A minibinder against an archaeal DUF1805 domain-containing protein

The starting design is a 93-residue minibinder that lays its second strand and second helix against a DUF1805 domain-containing protein from Archaea. All the structures and binding effects described here are computed, and none has been measured.

Target sequence: MEETVDLDGKKYTGIRFELGNVPLLILKVKSGYVACSYIDKATAEKLGDIACFVSGVKSYDDMYKAKVKCATQWAEDLGIREGMSVKKALELIDAYQEKP

Starting design: GIEATVKTAKELENFLEKLLEKIRELGLKNAEVEADIKEEGDEVVIELEIKFAEGEGELELEVEIRIPKKEMKKNRSEIYPDIRYFMKQVRKQ

Here is the predicted structure of the unmutated complex.
Amino acid sequence: MEETVDLDGKKYTGIRFELGNVPLLILKVKSGYVACSYIDKATAEKLGDIACFVSGVKSYDDMYKAKVKCATQWAEDLGIREGMSVKKALELIDAYQEKP
Amino acid sequence: GIEATVKTAKELENFLEKLLEKIRELGLKNAEVEADIKEEGDEVVIELEIKFAEGEGELELEVEIRIPKKEMKKNRSEIYPDIRYFMKQVRKQ
């Protein structure tokens, strides 16, 4: 299910499915996303995704308060690194303008 | 597979434009494309794997592009978007 998620006064597209033992969670902006560990970094990287990943999250709020565990090289090109807050990572991705 | 060595970000852009043009001329559709970028010594190697549907099978085009590590570092903000743009254009076939 896609839904609008309000976090710290900003709106994101959230994806949540009760996939297995924990939920699959994603917070999206126009040019990229933050995902839980069900989403494979290596695959996202090969596809050209601007993406970073967290673990141990059970809600959108948990994800927003988390630290980036790892990121695709495309996200690293925007300055995203392990240990960066997800809030900051999302701001960097949201500010990025892809070629039309 | 296709192999190229380029010295500048502009040469890389030109190569990708020509490659895209050739792919379009072949009329191949439903492309899947992946990129793997890795460092090897003083070079960065950009590997592109492009798969097309062809009848009941798949055609696979493997492309390897080498560019100096220094040039990649200097022009990262142009090169990475150019690669992503190429991938998007190939998928739009």

On the binder's strand 2, A35 makes a backbone-to-backbone hydrogen bond with target K46, while E34 rests against that lysine and I37 against target Q73 and W74. Helix 2 supplies the rest. Its Y80, I83 and R84 gather around target W74, and its M87 and R91 reach target L47. Salt bridges run from binder R76 to target D77, from binder R84 and K88 to target E98, and from binder D82 to target K99. Each variant is made from the best design so far, the parent, and is compared with it.

1. V33I adds a methyl group to a strand 2 valine that only grazes target K46 and L47. Our calculations indicate that the mutation is about neutral toward complex formation. The isoleucine brushes the same two residues just as lightly, so the extra carbon seems to find nothing new to cover. The parent keeps V33.

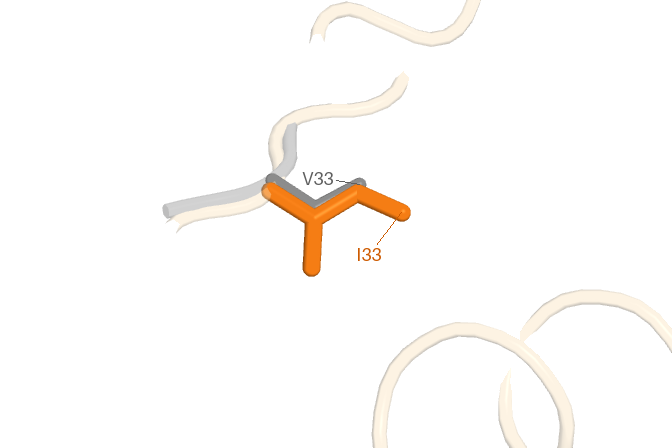
V33I, with the old side chain in gray and the new one in orange; target residues are blue in the close-ups, though none is near enough to appear here. Dashes in these pictures mark polar contacts in a single prediction; some don't hold up in repeat predictions, and the text doesn't count them.

2. D82W+I83Y puts two aromatics on helix 2, where D82 pairs with target K99 and I83 leans on target W74. If you make these mutations, predicted binding goes down, and the parent stands. The variant cannot be placed on the target with confidence. Losing the salt bridge and crowding W74 are both plausible causes, but this pair does not separate them.

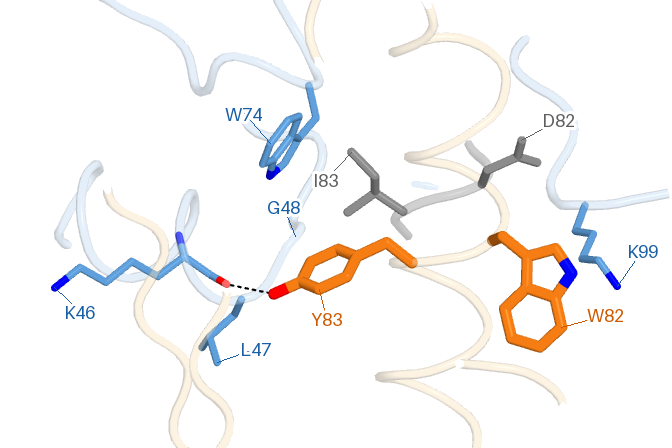
D82W+I83Y with target K46, L47, G48, W74 and K99.

3. I83W replaces only the isoleucine that leans on target W74. Note on this mutation: modelled binding goes down. No reliable pose emerges, so there are no new contacts to inspect. My guess is that an indole is too large for a space suited to a branched aliphatic side chain. I83 stays.

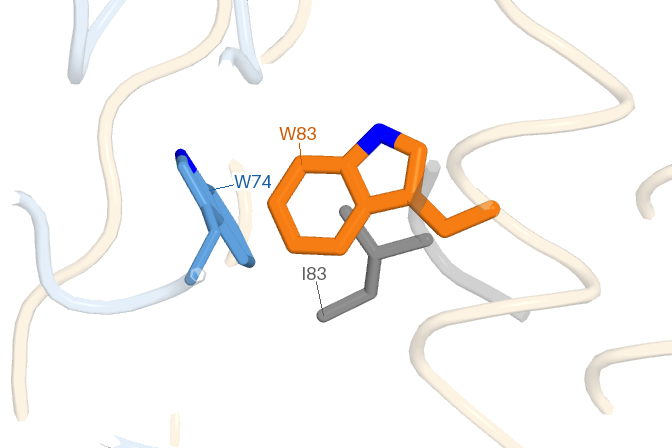
I83W beside target W74.

4. M87I changes the helix 2 methionine lying across target L47 and G48. The calculations indicate that it disfavors complex formation, and it is dropped. The binder's placement becomes uncertain. Methionine is long and flexible enough to settle against the exposed backbone of a glycine, and the shorter, β-branched isoleucine may not reach.

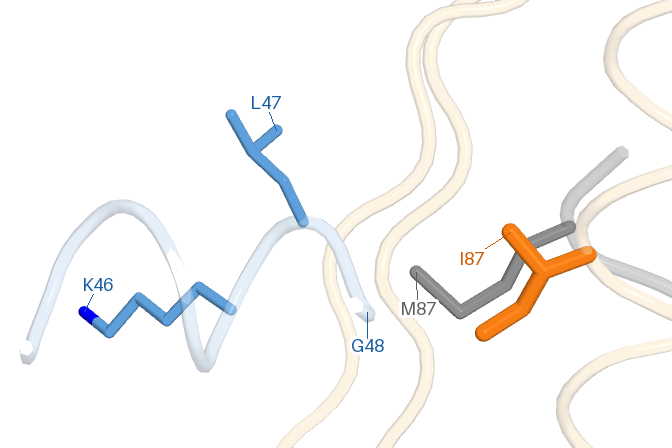
M87I with target K46, L47 and G48.

5. I83L swaps the isoleucine against target W74 for its isomer. If you make this change, binding is expected to stay about where it is. Leucine still meets W74, although binder M87 loses its contact with target G48. The position appears to tolerate a different branching pattern at the same volume. The parent is unchanged.

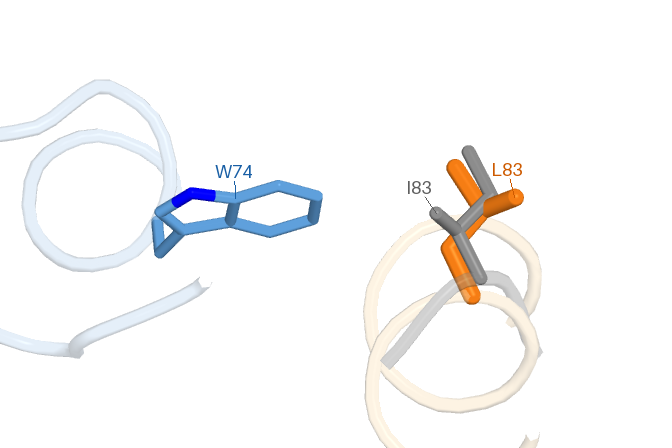
I83L beside target W74.

6. S77H alters a helix 2 serine that has no consistent contact with the target. Note on S77H: predicted binding goes up, and this variant becomes the parent. The histidine just reaches target D77. An imidazole can donate a hydrogen bond and so is a reasonable neighbor for an aspartate, but so faint a contact is at most a partial explanation.

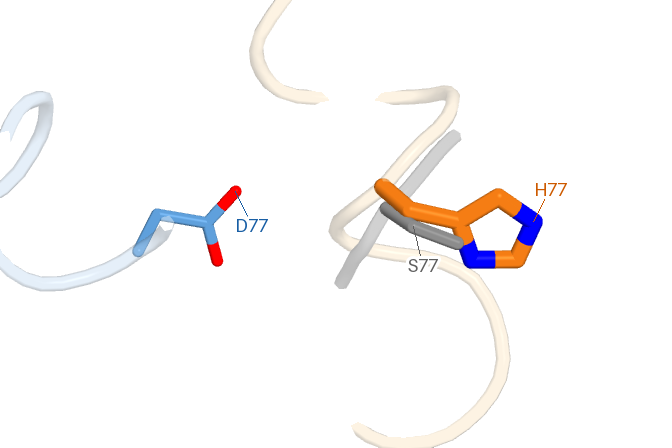
Binder mutation S77H beside target D77.

7. A35Q lengthens the strand 2 alanine whose backbone bonds to target K46 and which also sits against target W74. Our calculations indicate that it strongly disfavors complex formation, so A35 is retained. The model finds no convincing bound arrangement. Glutamine has the same backbone groups, so I suspect its side chain lacks room and holds the strand away from the target.

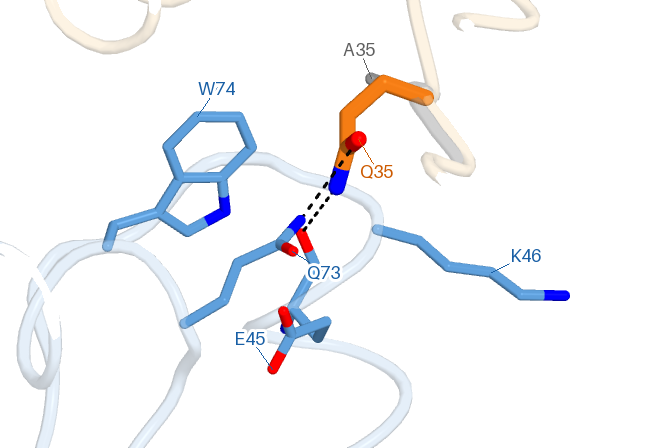
A35Q with target E45, K46, Q73 and W74.

8. A35R puts a long, positive side chain at the same site, between target K46 and W74. Make this mutation and computed binding falls steeply; the parent again stays. Here too the docking is unresolved. Repulsion from K46 could contribute, but neutral glutamine also fares badly, which makes size the simpler explanation.

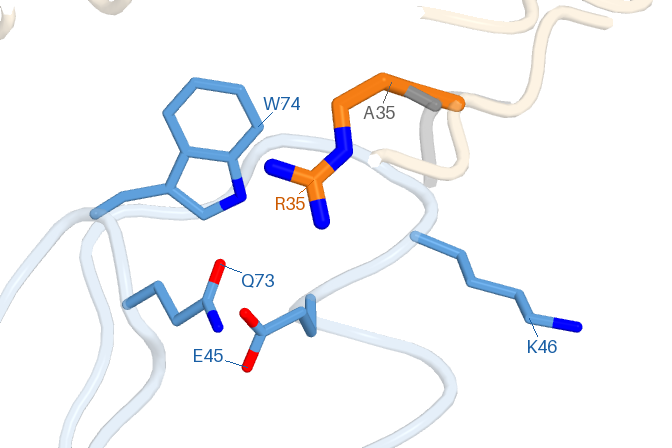
A35R with target E45, K46, Q73 and W74.

9. Y80R replaces the helix 2 tyrosine that hydrogen-bonds to target Q73 and lies against Q73, W74 and D77. Note on Y80R: predicted binding stays roughly put. Arginine keeps the hydrogen bond and the contacts with W74 and D77, gives up the packing against Q73, and adds a salt bridge to D77. The gain and loss may simply cancel. The parent keeps its tyrosine.

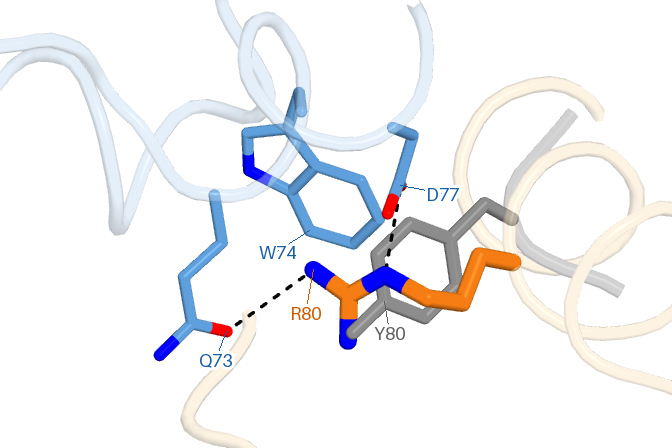
Y80R with target Q73, W74 and D77.

10. A35Y+K88N changes both the strand alanine bonded to target K46 and the helix 2 lysine paired with target E98. The calculations indicate that the pair weighs heavily against complex formation, and neither is kept. There is no trustworthy pose to examine. Tyrosine fits the pattern of large residues faring poorly at 35, though removing the lysine's charge may add to the cost.

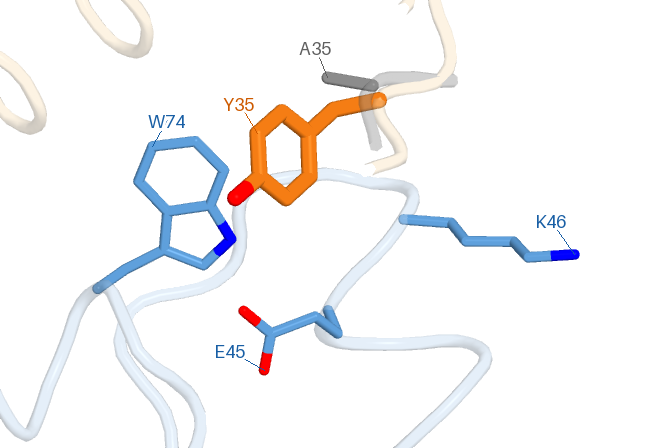
The A35Y mutation with target E45, K46 and W74.

11. R91L removes an arginine near the end of helix 2 that hydrogen-bonds to the backbone of target L47. If you make it, modelled binding goes down, so R91 remains. The leucine finds no lasting contact, and binder R76 also stops packing against target D77. A leucine side chain cannot donate to a backbone carbonyl, so this end of the helix probably loses a tether.

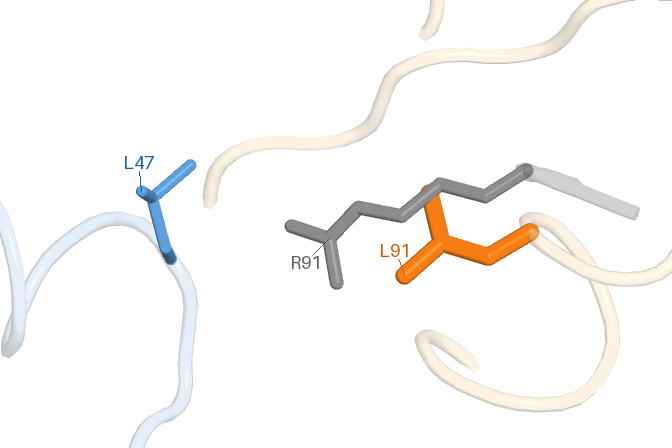
R91L beside target L47.

12. R84E reverses the charge of a helix 2 residue that lies on target I50 and W74, hydrogen-bonds to Y96 and forms a salt bridge with E98. Note on R84E: predicted binding drops sharply, and the variant is discarded. It has no well-defined position on the target. In the parent's geometry, a shorter, negative side chain would face E98, presumably turning attraction into repulsion and covering less of I50 and W74.

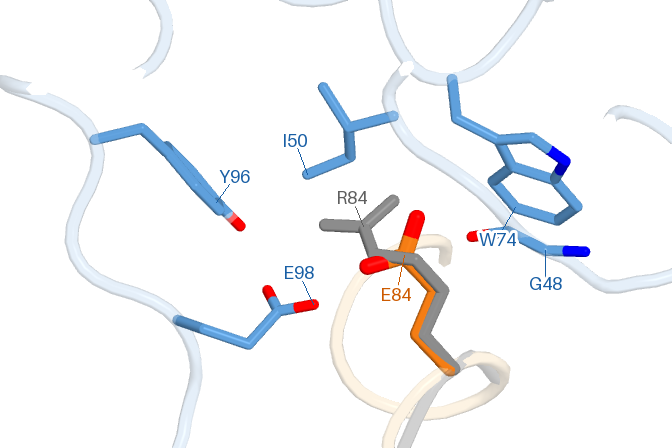
R84E laid onto the parent's pose, with target G48, I50, W74, Y96 and E98.

13. Y85W enlarges the helix 2 aromatic that rests against target K99. Our calculations indicate that it favors complex formation, and it joins S77H in the parent. Tryptophan keeps the K99 contact and adds a hydrogen bond to the backbone of target P100. The broad ring suits the aliphatic stem of a lysine, and together with the new bond it may help hold this terminal stretch of the target.

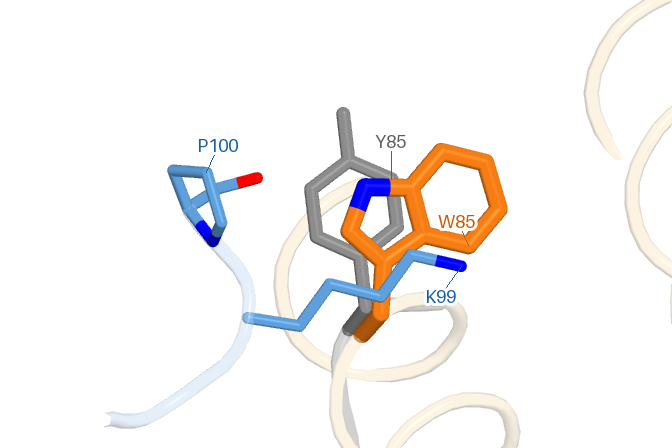
Y85W with target K99 and P100.

14. Y80R+W85F changes the tyrosine on target Q73, W74 and D77 along with the new tryptophan on target K99 and P100. If you make both, binding is predicted to go down, and the parent holds. R80 behaves as before, while F85 touches K99 but makes no bond to P100. Binder R84 trades its hydrogen bond to target Y96 for one to the G48 backbone, and binder R76 and M87 lose packing against target D77 and G48, respectively. Y80R alone is about neutral, so suspicion falls on W85F, although that comparison uses an earlier parent.

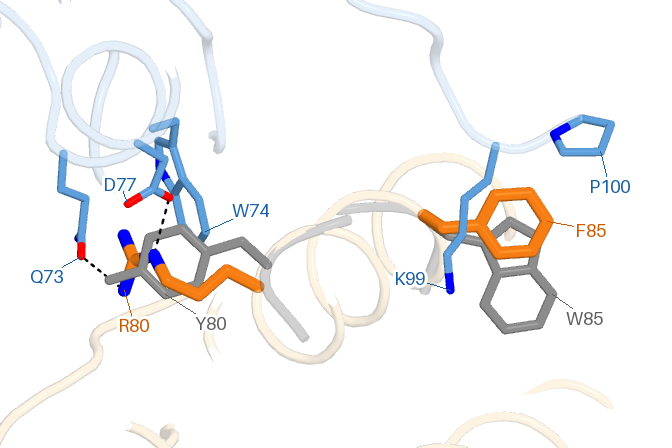
Y80R+W85F with target Q73, W74, D77, K99 and P100.

15. I83F puts a phenyl ring in place of the isoleucine against target W74. Note on I83F: computed binding goes down a long way, and I83 is kept. The ring still contacts W74, but binder R76 now sits close to target R81, another positive charge. Since leucine is tolerated here and the aromatics tried are not, I infer that the extra bulk shifts how the helix sits.

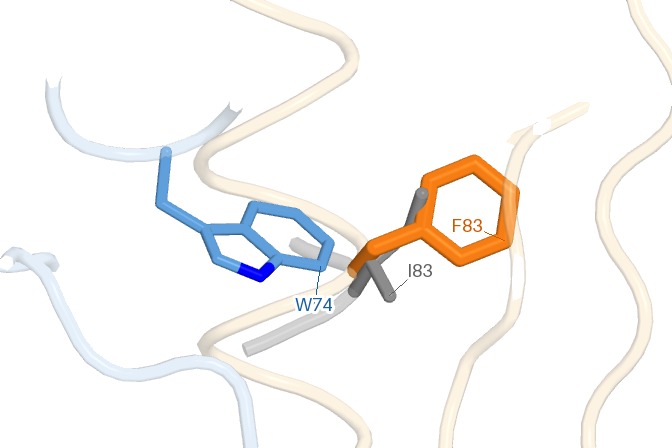
I83F beside target W74.

16. R76K+R84H replaces two helix 2 arginines, the first paired with target D77 and the second engaging target I50, W74, Y96 and E98. The calculations indicate that complex formation is strongly disfavored, so both arginines stay. K76 loses D77 and lies near the like charge of target R81. H84 still covers I50 and W74 but loses both polar links. Binder H77 gains a bond to the target D77 backbone and binder M87 reaches target W74, evidently without compensating. The missing salt bridges probably matter, but the cost cannot be divided between the two mutations.

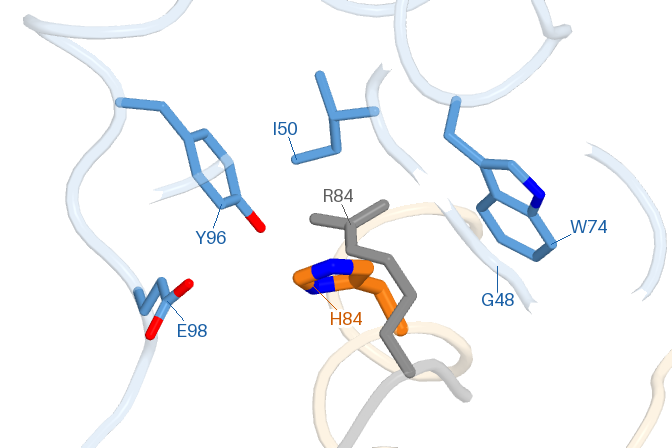
The R84H mutation with target G48, I50, W74, Y96 and E98.

17. V33Q puts a polar side chain in place of the strand 2 valine that skims target K46 and L47. If you make it, expected binding falls markedly, and the variant is set aside. The complex is no longer modelled with confidence. Such light contacts do not explain so large a loss. Valine and the tolerated isoleucine are both hydrophobic and favor strands, so this residue may support the binder's own fold.

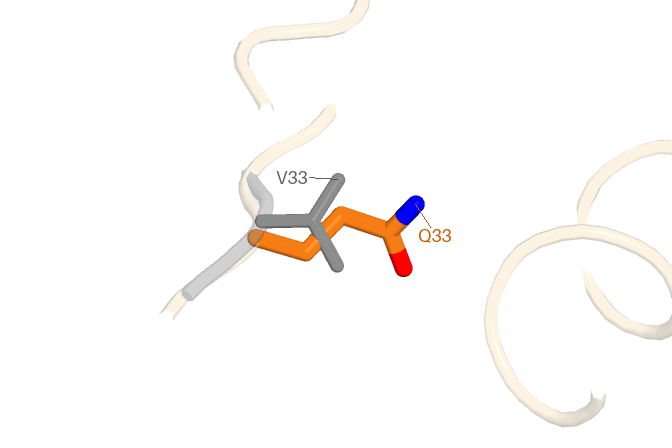
V33Q, with no target residue near enough to be drawn.

18. A53E+M72F changes one residue on strand 3 and one on helix 2, neither in regular contact with the target. Note on this pair: predicted binding goes up, and both pass into the parent. The new side chains also make no steady contact. Elsewhere, binder H77 gains a hydrogen bond to the target D77 backbone and binder R84 now packs against target Y96, while binder R76 loses its packing against D77. The effect looks indirect, perhaps a small adjustment of helix 2, and cannot be assigned to either mutation alone.

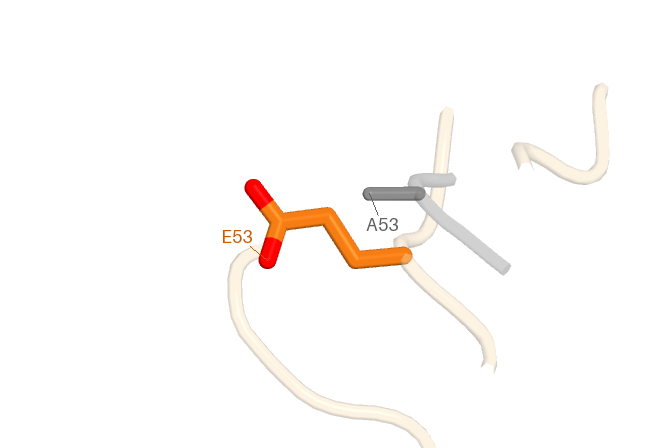
The A53E mutation, with no target residue near enough to be drawn.

19. E34I+Y80R changes the strand 2 glutamate lying against target K46 and the tyrosine on target Q73, W74 and D77. Our calculations indicate that the pair strongly disfavors complex formation, and it is not carried forward. I34 still touches K46, and R80 contacts Q73 and W74 and forms a salt bridge with D77. However, binder A35 loses its contact with target W74, binder I37 comes off target Q73, and binder H77 loses its bond to the target D77 backbone. Removing a negative charge beside K46 may loosen the strand, but E34I is never tested alone.

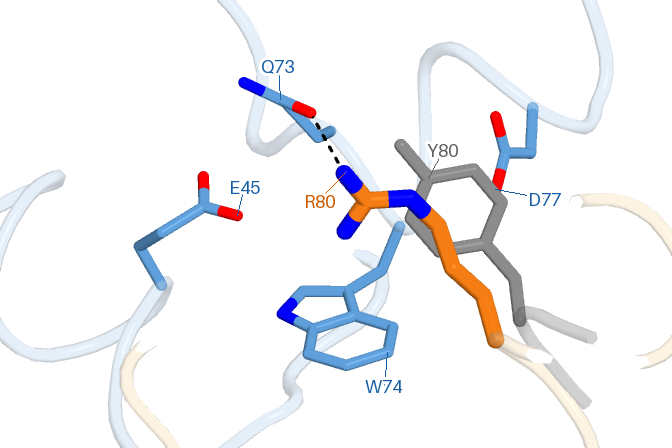
The Y80R mutation with target E45, Q73, W74 and D77.

The best design overall is variant 18, which carries A53E+M72F+S77H+Y85W. It is predicted to bind far better than the starting design, and its interface is modelled with confidence.

Final design: GIEATVKTAKELENFLEKLLEKIRELGLKNAEVEADIKEEGDEVVIELEIKFEEGEGELELEVEIRIPKKEFKKNRHEIYPDIRWFMKQVRKQ

In the final model, binder H77 hydrogen-bonds to both the backbone and the side chain of target D77, and E13 on binder helix 1 joins D82 in pairing with target K99. Binder W85 still lies against K99, but its hydrogen bond to target P100 is not seen, so that bond is an uncertain explanation for the tryptophan's benefit.

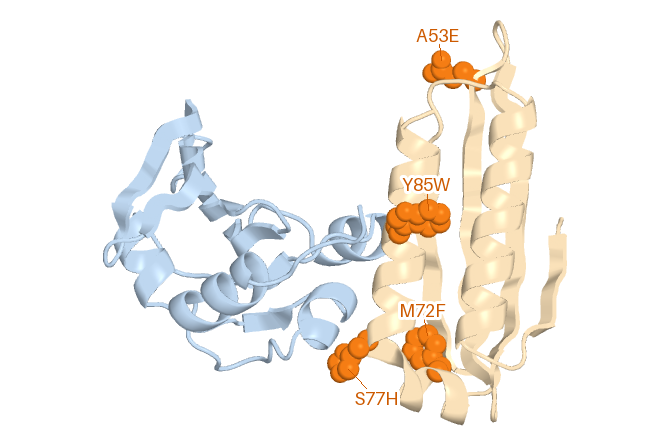
The whole final complex, with the target in pale blue, the binder in pale orange and the side chains that differ from the start as orange spheres.

For this target, the predictions favor a close fit around W74, bordered by complementary charges. On the binder's strand, that means a small alanine at 35, whose backbone bonds to target K46, with isoleucine retained at 37, valine or isoleucine at 33, and probably glutamate at 34. On the helix, it means isoleucine or leucine at 83 and an arginine at 84 long enough to cross target I50 and W74 and reach Y96 and E98.

Around that center, the predictions favor a binder with histidine at 77 facing target D77, tryptophan at 85 against target K99, methionine at 87 over target L47 and G48, and arginine at 91 bonding to the L47 backbone. Tyrosine is the safer choice at 80, since arginine is neutral alone and appears in two unfavorable pairs. The salt bridges from binder R76, D82 and K88 seem worth keeping, as do E53 and F72, though all five positions are tested only in double mutations. The things to avoid are bulk at 35, aromatics at 83, a negative charge at 84, glutamine at 33, and shorter aliphatic replacements at 87 and 91.